An aspartate in a short loop gives this site its most distinctive feature: a negative charge beside an arginine, with a leucine between the two and a histidine and a glutamine on nearby helices. The target is an ArsR family transcriptional regulator from Alphaproteobacteria, possibly a single domain of it. ArsR proteins are small DNA-binding regulators, many of them responsive to metals. The binder is a nanobody, numbered sequentially along the chain shown. Structures and effects on binding alike are computed from models of the interface; none is measured.

Target sequence: MDISTATMAFAALSQPTRLEAFRLLAQAGPDGLRAGAIADHLGVVASTLSHHLSQLEQSGLVQSRRQGRHIIYACHSTRPERLCHYLTEACGAVSVERGMQFGPLPTAARG

Starting nanobody sequence: QVQLVESGGGLVQPGRSLRLSCAASGYTISDKLMAWYRQAPGKQRELVASISAAGITKYADSVKGRFTISRDNGKNTVYLQMNSLKPEDTAVYYCNVVAYDYWGQGTQVTVSS

Modelled complex:
Amino acid sequence: MDISTATMAFAALSQPTRLEAFRLLAQAGPDGLRAGAIADHLGVVASTLSHHLSQLEQSGLVQSRRQGRHIIYACHSTRPERLCHYLTEACGAVSVERGMQFGPLPTAARG
Amino acid sequence: QVQLVESGGGLVQPGRSLRLSCAASGYTISDKLMAWYRQAPGKQRELVASISAAGITKYADSVKGRFTISRDNGKNTVYLQMNSLKPEDTAVYYCNVVAYDYWGQGTQVTVSS
């Protein structure tokens, strides 16, 4: 992941509704959620949510698929972890000195 | 066949407690985002509480501090502990697998003096 990609992803998360939507999708796991379920949980109107989901998808942090008549949104399988790794990589370069731990440290099982 | 069966509803006086159960069959819920919704007569259905596979919970403001959602994956069951019940909590309570829009038939909770 390069700095341009990371900057775009962080920009997508730098809005409260988008951050909450992303966190909810992470909790839903790979099954994802319909937009209506996301709207219900966040207490936002569908048109506002549609704009935010588009921005999250454009950043690569969220993806969508068609399932019957619904669009299902889910976190990208690897990009959120790669973003976290990108941010903490500089900290990881010094982490041995402090004994820092970043999740299950073996290997970005997800790149 | 996927079935969600809610139980534990009833008529209670204000200030009392009830525990709702949602047992799933034909479907494993241990890795699913689960929710309780409620619908009072003439009102829209509203989210009451949700619990993720990791145990992260969310509550509607109207029930926060009074209701507790929990899960027992060994029994494939989700619970809603409802304390300090108010007349405003009167509704049919539904269990839901949020990702797949699977719903139970509901259990009536009536809080009245």

The target's aspartate is Asp31, its neighbors are Leu33 and Arg34, and the helices contribute Gln27 and His41. In the starting model, binder Lys32 forms a salt bridge with target Asp31, and binder Tyr100 hydrogen-bonds to the same residue. Binder Asp101 pairs with target Arg34. Binder Ser52 and Ile56 cover target Gln27, while Leu47, Ser50 and Lys58 lie against target His41. This nanobody is the first template.

The first variant carries L33F, in CDR1. The substitution is predicted to strengthen binding, and it becomes the template. The old leucine touches only target Leu33; the new phenylalanine reaches target Leu24, Gln27, Ala28 and His41. A larger aromatic surface probably suits this largely nonpolar patch better.

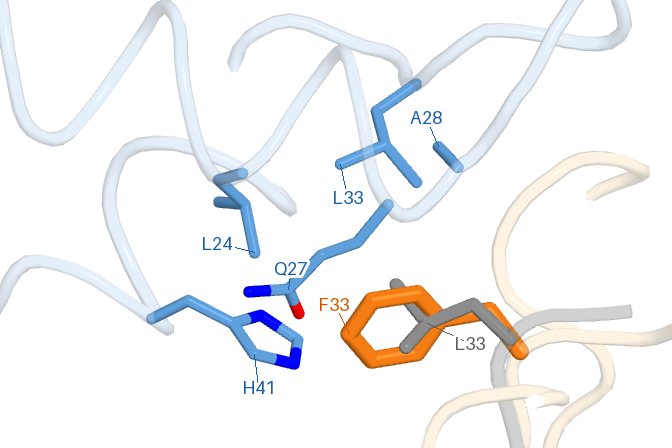
L33F in the binder, with target Leu24, Gln27, Ala28, Leu33 and His41; the old side chain is gray, the new one orange and the target's residues blue. Only one of the repeated predictions is pictured each time, with dashes for its possible hydrogen bonds; the discussion ignores those that don't recur across predictions.

The next variant has K58Y, in CDR2. It is predicted to stabilize the complex, and the template now includes it. Binder Lys58 contacts target His41 and hydrogen-bonds to its backbone; Tyr58 gives up that bond but lies against both His41 and Leu24. The aromatic ring likely makes fuller use of this surface than a flexible charged chain. Binder Ser52 also gains a hydrogen bond to target Gln27.

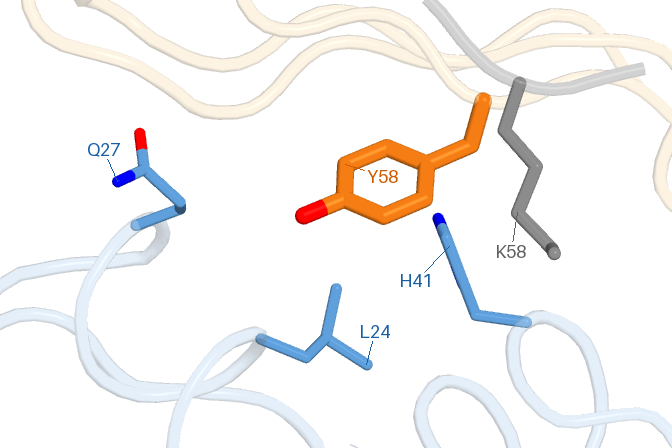
K58Y in the binder, with target Leu24, Gln27 and His41.

At CDR2 position 50, the substitution is S50N. It is predicted to weaken binding severely, so the template stands. Binder Ser50 hydrogen-bonds to target His41 and rests against it, whereas the model finds no dependable placement for Asn50. Asparagine is also polar, so its greater size is the likelier problem.

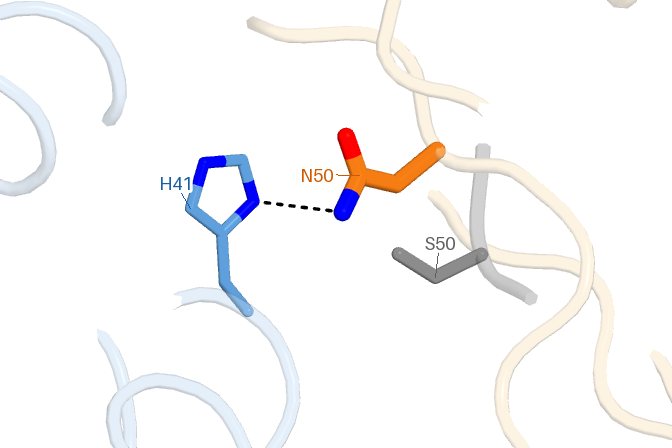
S50N in the binder, with target His41.

Y100D changes the CDR3 tyrosine. The variant is expected to hurt badly and is set aside. Tyr100 hydrogen-bonds to target Asp31 and covers both Asp31 and Gln67; Asp100 keeps only marginal contact with target Arg34 and Gln67. Besides losing the ring, the substitution probably introduces repulsion by bringing a second negative charge near Asp31.

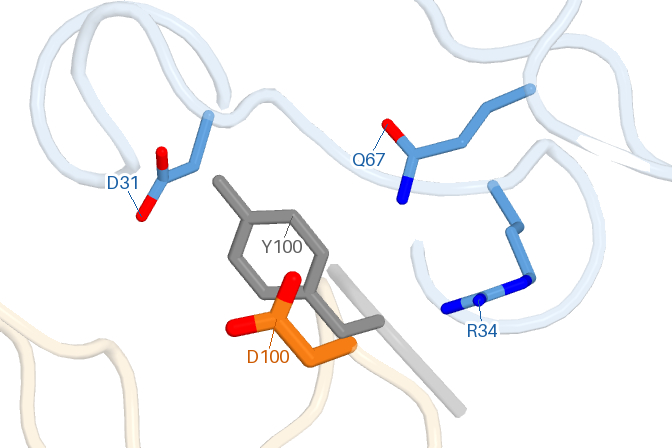
Y100D in the binder, with target Asp31, Arg34 and Gln67.

A54S adds a hydroxyl in CDR2. Binding is predicted to stay essentially unchanged, and the template is kept. Ala54 grazes target Gln27, while Ser54 hydrogen-bonds to it. The contacts alone do not explain why this extra bond brings no predicted gain.

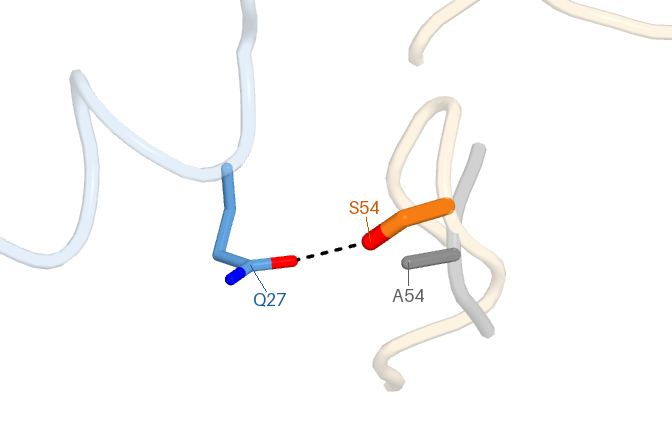
A54S in the binder, with target Gln27.

The following variant returns to position 33 with F33E. It is predicted to destabilize the complex drastically and goes no further. Phe33 touches target Leu24, Gln27, Ala28, Leu33 and His41; with Glu33, the model cannot place the interface reliably. A charged side chain is probably a poor fit for a pocket lined largely by nonpolar groups.

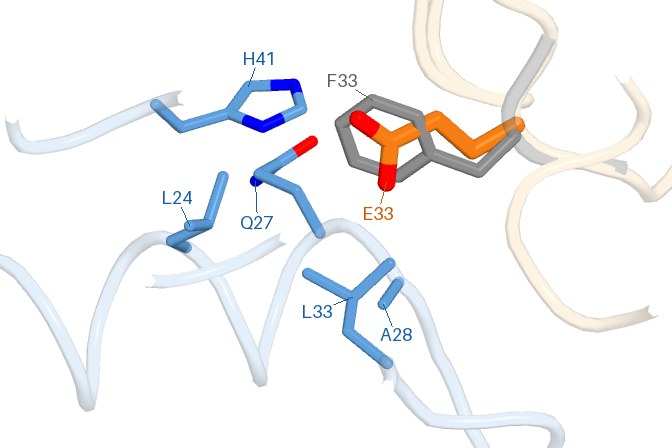
F33E laid onto the earlier design's pose, with target Leu24, Gln27, Ala28, Leu33 and His41.

S52P replaces a CDR2 serine with proline. The substitution is predicted to make no real difference, and the template stays as it is. Ser52 both touches and hydrogen-bonds to target Gln27; Pro52 keeps the touch but loses the bond. Meanwhile, the backbone of binder Ile56 gains a hydrogen bond to Gln27 as its side chain loses contact, a trade that may account for the even result.

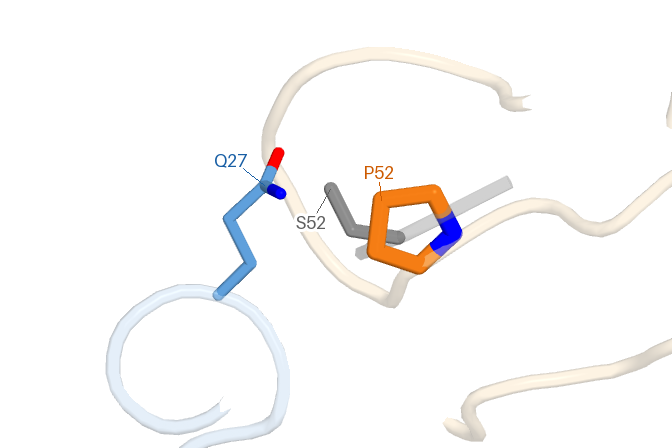
S52P in the binder, with target Gln27.

K32E/Y100I alters two residues that meet target Asp31. Together they are predicted to diminish binding greatly, and neither is carried forward. Lys32 supplies a salt bridge and Tyr100 a hydrogen bond to Asp31, and neither replacement has a trustworthy position in the model. Glutamate would set like charge against like, a plausible source of trouble, but the pair does not show how much each substitution contributes.

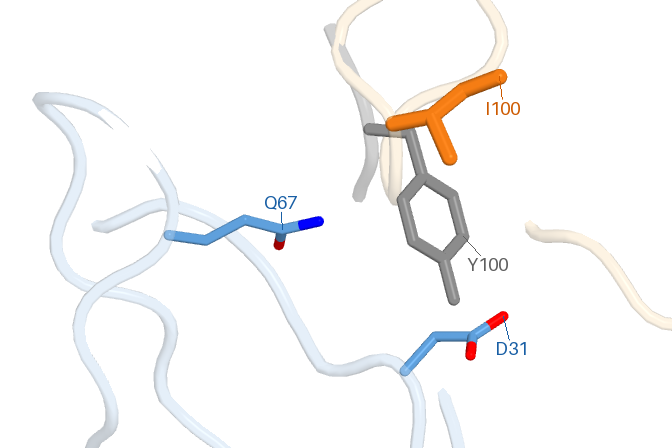
Y100I, one half of the K32E/Y100I pair, laid onto the earlier design's pose, with target Asp31 and Gln67.

Y58E puts an acid at CDR2 position 58. It is expected to hurt severely, leaving the template unchanged. Tyr58 lies against target Leu24 and His41, while Glu58 yields no reliable interface. The loss of aromatic surface next to a leucine is a likely reason.

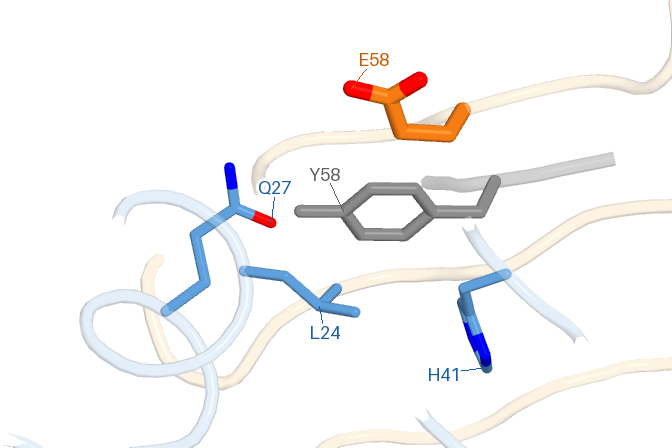
Y58E in the binder, with target Leu24, Gln27 and His41.

F33Y adds only a hydroxyl to the CDR1 ring. The variant is predicted to weaken binding, and Phe33 is retained. Tyr33 touches the same five target residues as Phe33, so its own contacts do not explain the drop. Elsewhere, binder Ser52 loses its hydrogen bond to target Gln27, and binder Tyr58 loses contact with target Leu24.

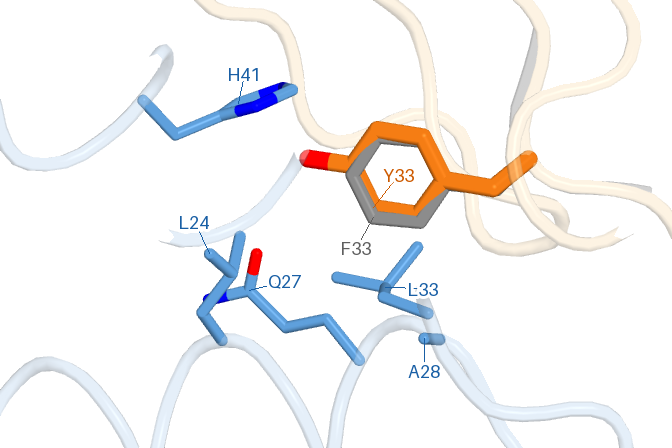
F33Y in the binder, with target Leu24, Gln27, Ala28, Leu33 and His41.

I56S/Y58N trims two CDR2 side chains. The combination is predicted to destabilize the complex, and the template does not take it up. Ser56 just brushes target Gln27, which Ile56 covers, and Asn58 keeps target His41 but not Leu24. The hydrogen bond from binder Ser52 to Gln27 also disappears. Reduced side-chain coverage is a reasonable explanation for the pair, though not for either member alone.

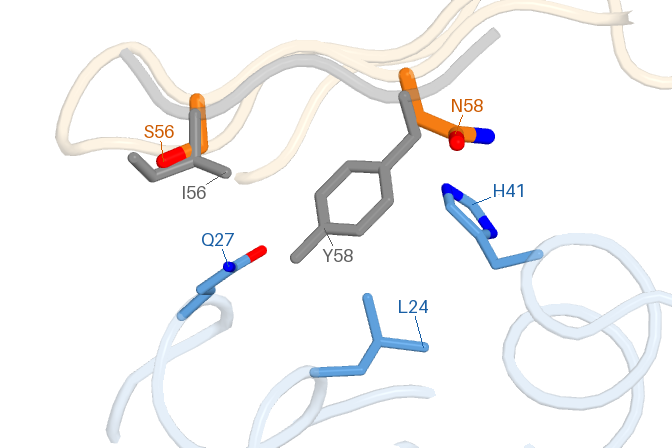
I56S and Y58N in the binder, with target Leu24, Gln27 and His41.

A99R enlarges a small CDR3 residue. It is predicted to weaken binding dramatically and is not adopted. Ala99 sits against target Asp31; Arg99 has no dependable pose, even though its charge is opposite to that of the aspartate. The space around Ala99 is probably too tight for so long a side chain.

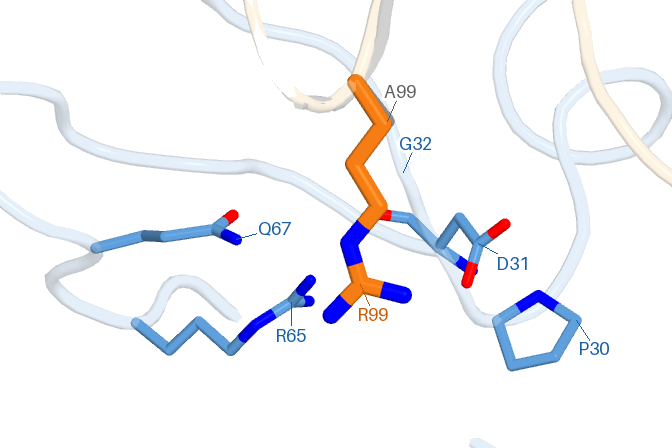
A99R laid onto the earlier design's pose, with target Pro30, Asp31, Gly32, Arg65 and Gln67.

Y58L/D101E joins a CDR2 change to one in CDR3. The pair is expected to hurt badly, so the template keeps both original residues. Leu58 retains target His41 but loses Leu24. Asp101 hydrogen-bonds to target His70 in the template, while Glu101 turns to a salt bridge with target Arg34. Binder Ser52 again loses its bond to Gln27. The new salt bridge evidently does not compensate, but the two substitutions cannot be judged separately.

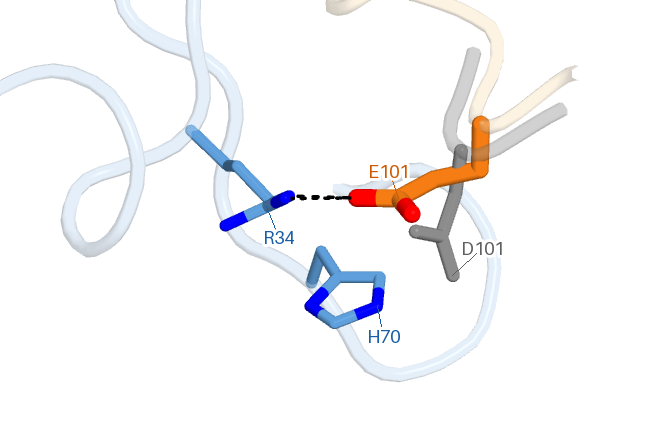
D101E, one half of the Y58L/D101E pair, with target Arg34 and His70.

S50Y places an aromatic ring at position 50. It is predicted to diminish binding drastically, and Ser50 remains. The template's serine hydrogen-bonds to target His41; Tyr50 leaves the model without a settled interface. As with the asparagine tried here, extra bulk is the likely obstacle.

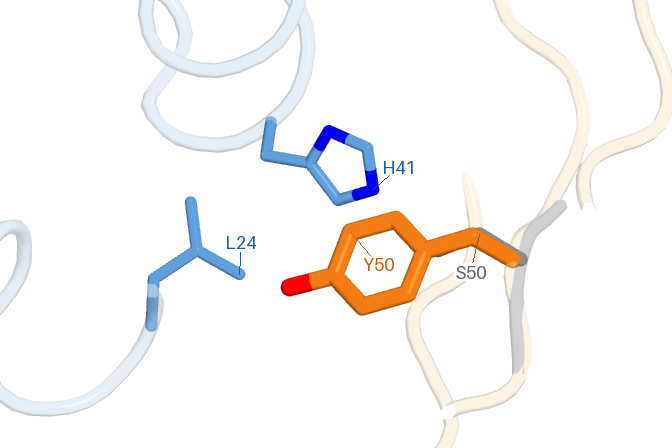
S50Y laid onto the earlier design's pose, with target Leu24 and His41.

K32N tests the CDR1 lysine by itself. The substitution is predicted to destabilize the complex severely, and the template is unaltered. Lys32 forms a salt bridge with target Asp31, but Asn32 has no clear placement. Asparagine carries no positive charge to answer the aspartate, which probably matters a great deal here.

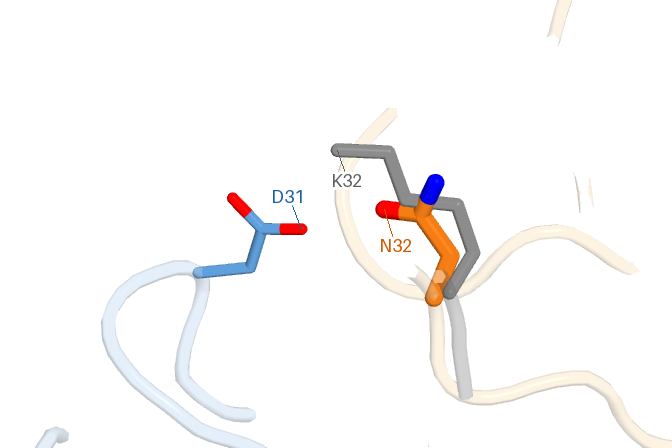
K32N laid onto the earlier design's pose, with target Asp31.

D31N changes the binder's own Asp31, next to that lysine. Binding is predicted to hold level, and the template is kept. Binder Asp31 only grazes target Asp31, and Asn31 makes no lasting contact with the target. Such slight involvement fits the neutral result, although Lys32 gains contact with target Asp31 and Ser52 loses its hydrogen bond to Gln27.

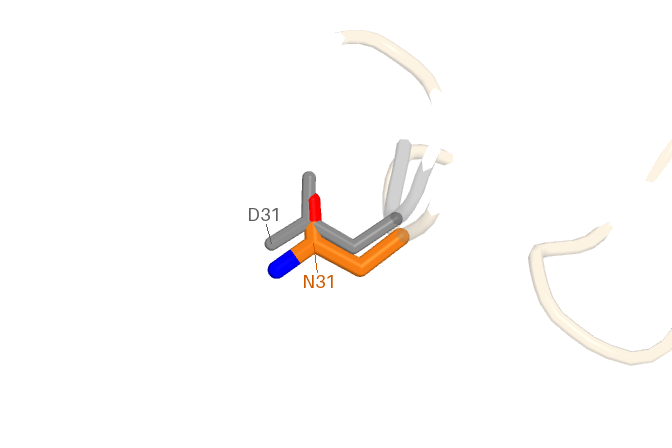
D31N in the binder, where no target residue lies close enough to be drawn.

I56T/V98L spans CDR2 and CDR3. The pair is predicted to boost binding, and both substitutions enter the template. Thr56 still covers target Gln27 and adds a hydrogen bond to it. Val98 touches target Leu33, whereas Leu98 also reaches Ala37 and His41 and gains a second backbone hydrogen bond to Arg34. Leucine's larger nonpolar side chain may help, but the gain cannot be divided between the two.

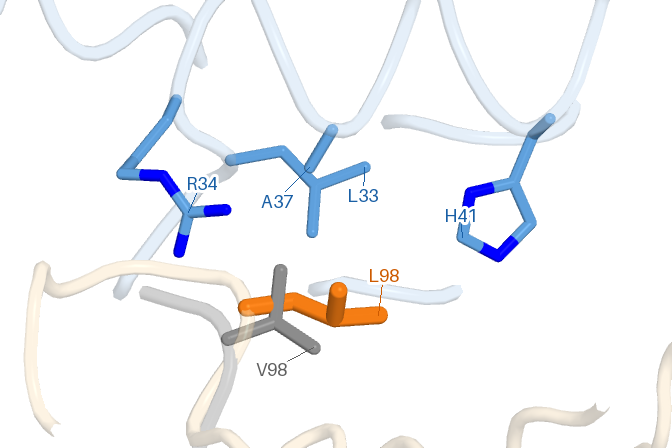
V98L, one half of the I56T/V98L pair, with target Leu33, Arg34, Ala37 and His41.

F33Y is now tried on the updated template. This time it is predicted to leave binding about where it was, and Phe33 stays. Both rings touch target Leu24, Gln27, Ala28 and Leu33, in keeping with the level outcome. The cost of the hydroxyl therefore appears to depend on the surrounding interface.

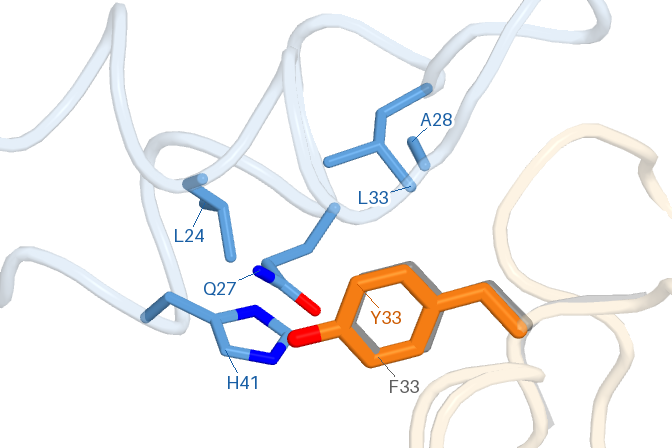
F33Y on the updated template, with target Leu24, Gln27, Ala28, Leu33 and His41.

A54M lengthens the CDR2 side chain at position 54. It is predicted to strengthen binding, and the template takes it in. Ala54 has no steady contact with the target, while Met54 lies against Gln27. The longer, flexible side chain probably adds useful coverage.

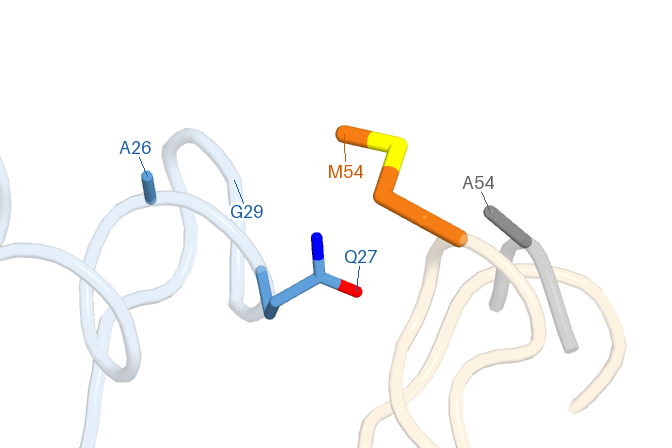
A54M in the binder, with target Ala26, Gln27 and Gly29.

This template is the best design overall, predicted to bind far more strongly than the starting nanobody. It combines L33F, K58Y, I56T, V98L and A54M.

Best nanobody sequence: QVQLVESGGGLVQPGRSLRLSCAASGYTISDKFMAWYRQAPGKQRELVASISAMGTTYYADSVKGRFTISRDNGKNTVYLQMNSLKPEDTAVYYCNVLAYDYWGQGTQVTVSS

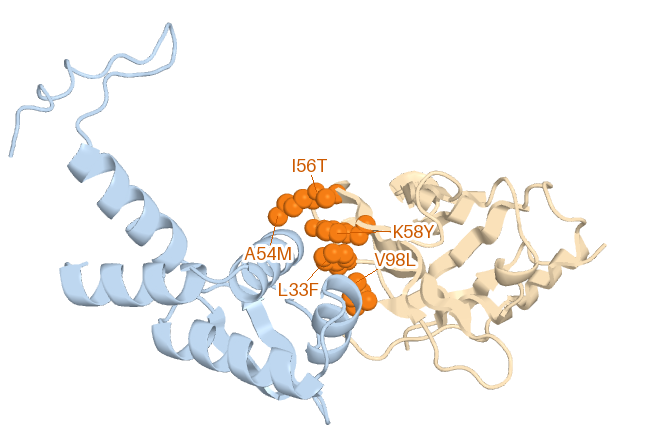
The whole complex, with the target pale blue, the nanobody pale orange and the side chains that differ from the start shown as orange spheres.

For this target, the predictions favor a positive charge facing target Asp31: Lys32 fills that role, and even neutral asparagine is costly. Tyr100 is best kept, since aspartate there is very damaging; isoleucine was tried only alongside K32E. Against the helices, position 33 calls for an aromatic ring, with phenylalanine the safer choice, tyrosine dependent on context and glutamate to be avoided. Tyrosine suits position 58, across from target Leu24 and His41, better than lysine and far better than glutamate.

Small residues matter where space seems limited: Ser50 beside target His41, and Ala99 beside target Asp31. Around target Gln27, methionine at position 54 is favored over alanine, serine there brings no gain, and position 52 accepts serine or proline. Thr56 and Leu98 are favored as a pair, their separate shares unknown. Asp101 is prudent to keep, though its glutamate replacement was tested only together with Y58L. Above all, the predictions advise against placing acids at positions 33, 58 or 100, or bulk at positions 50 or 99.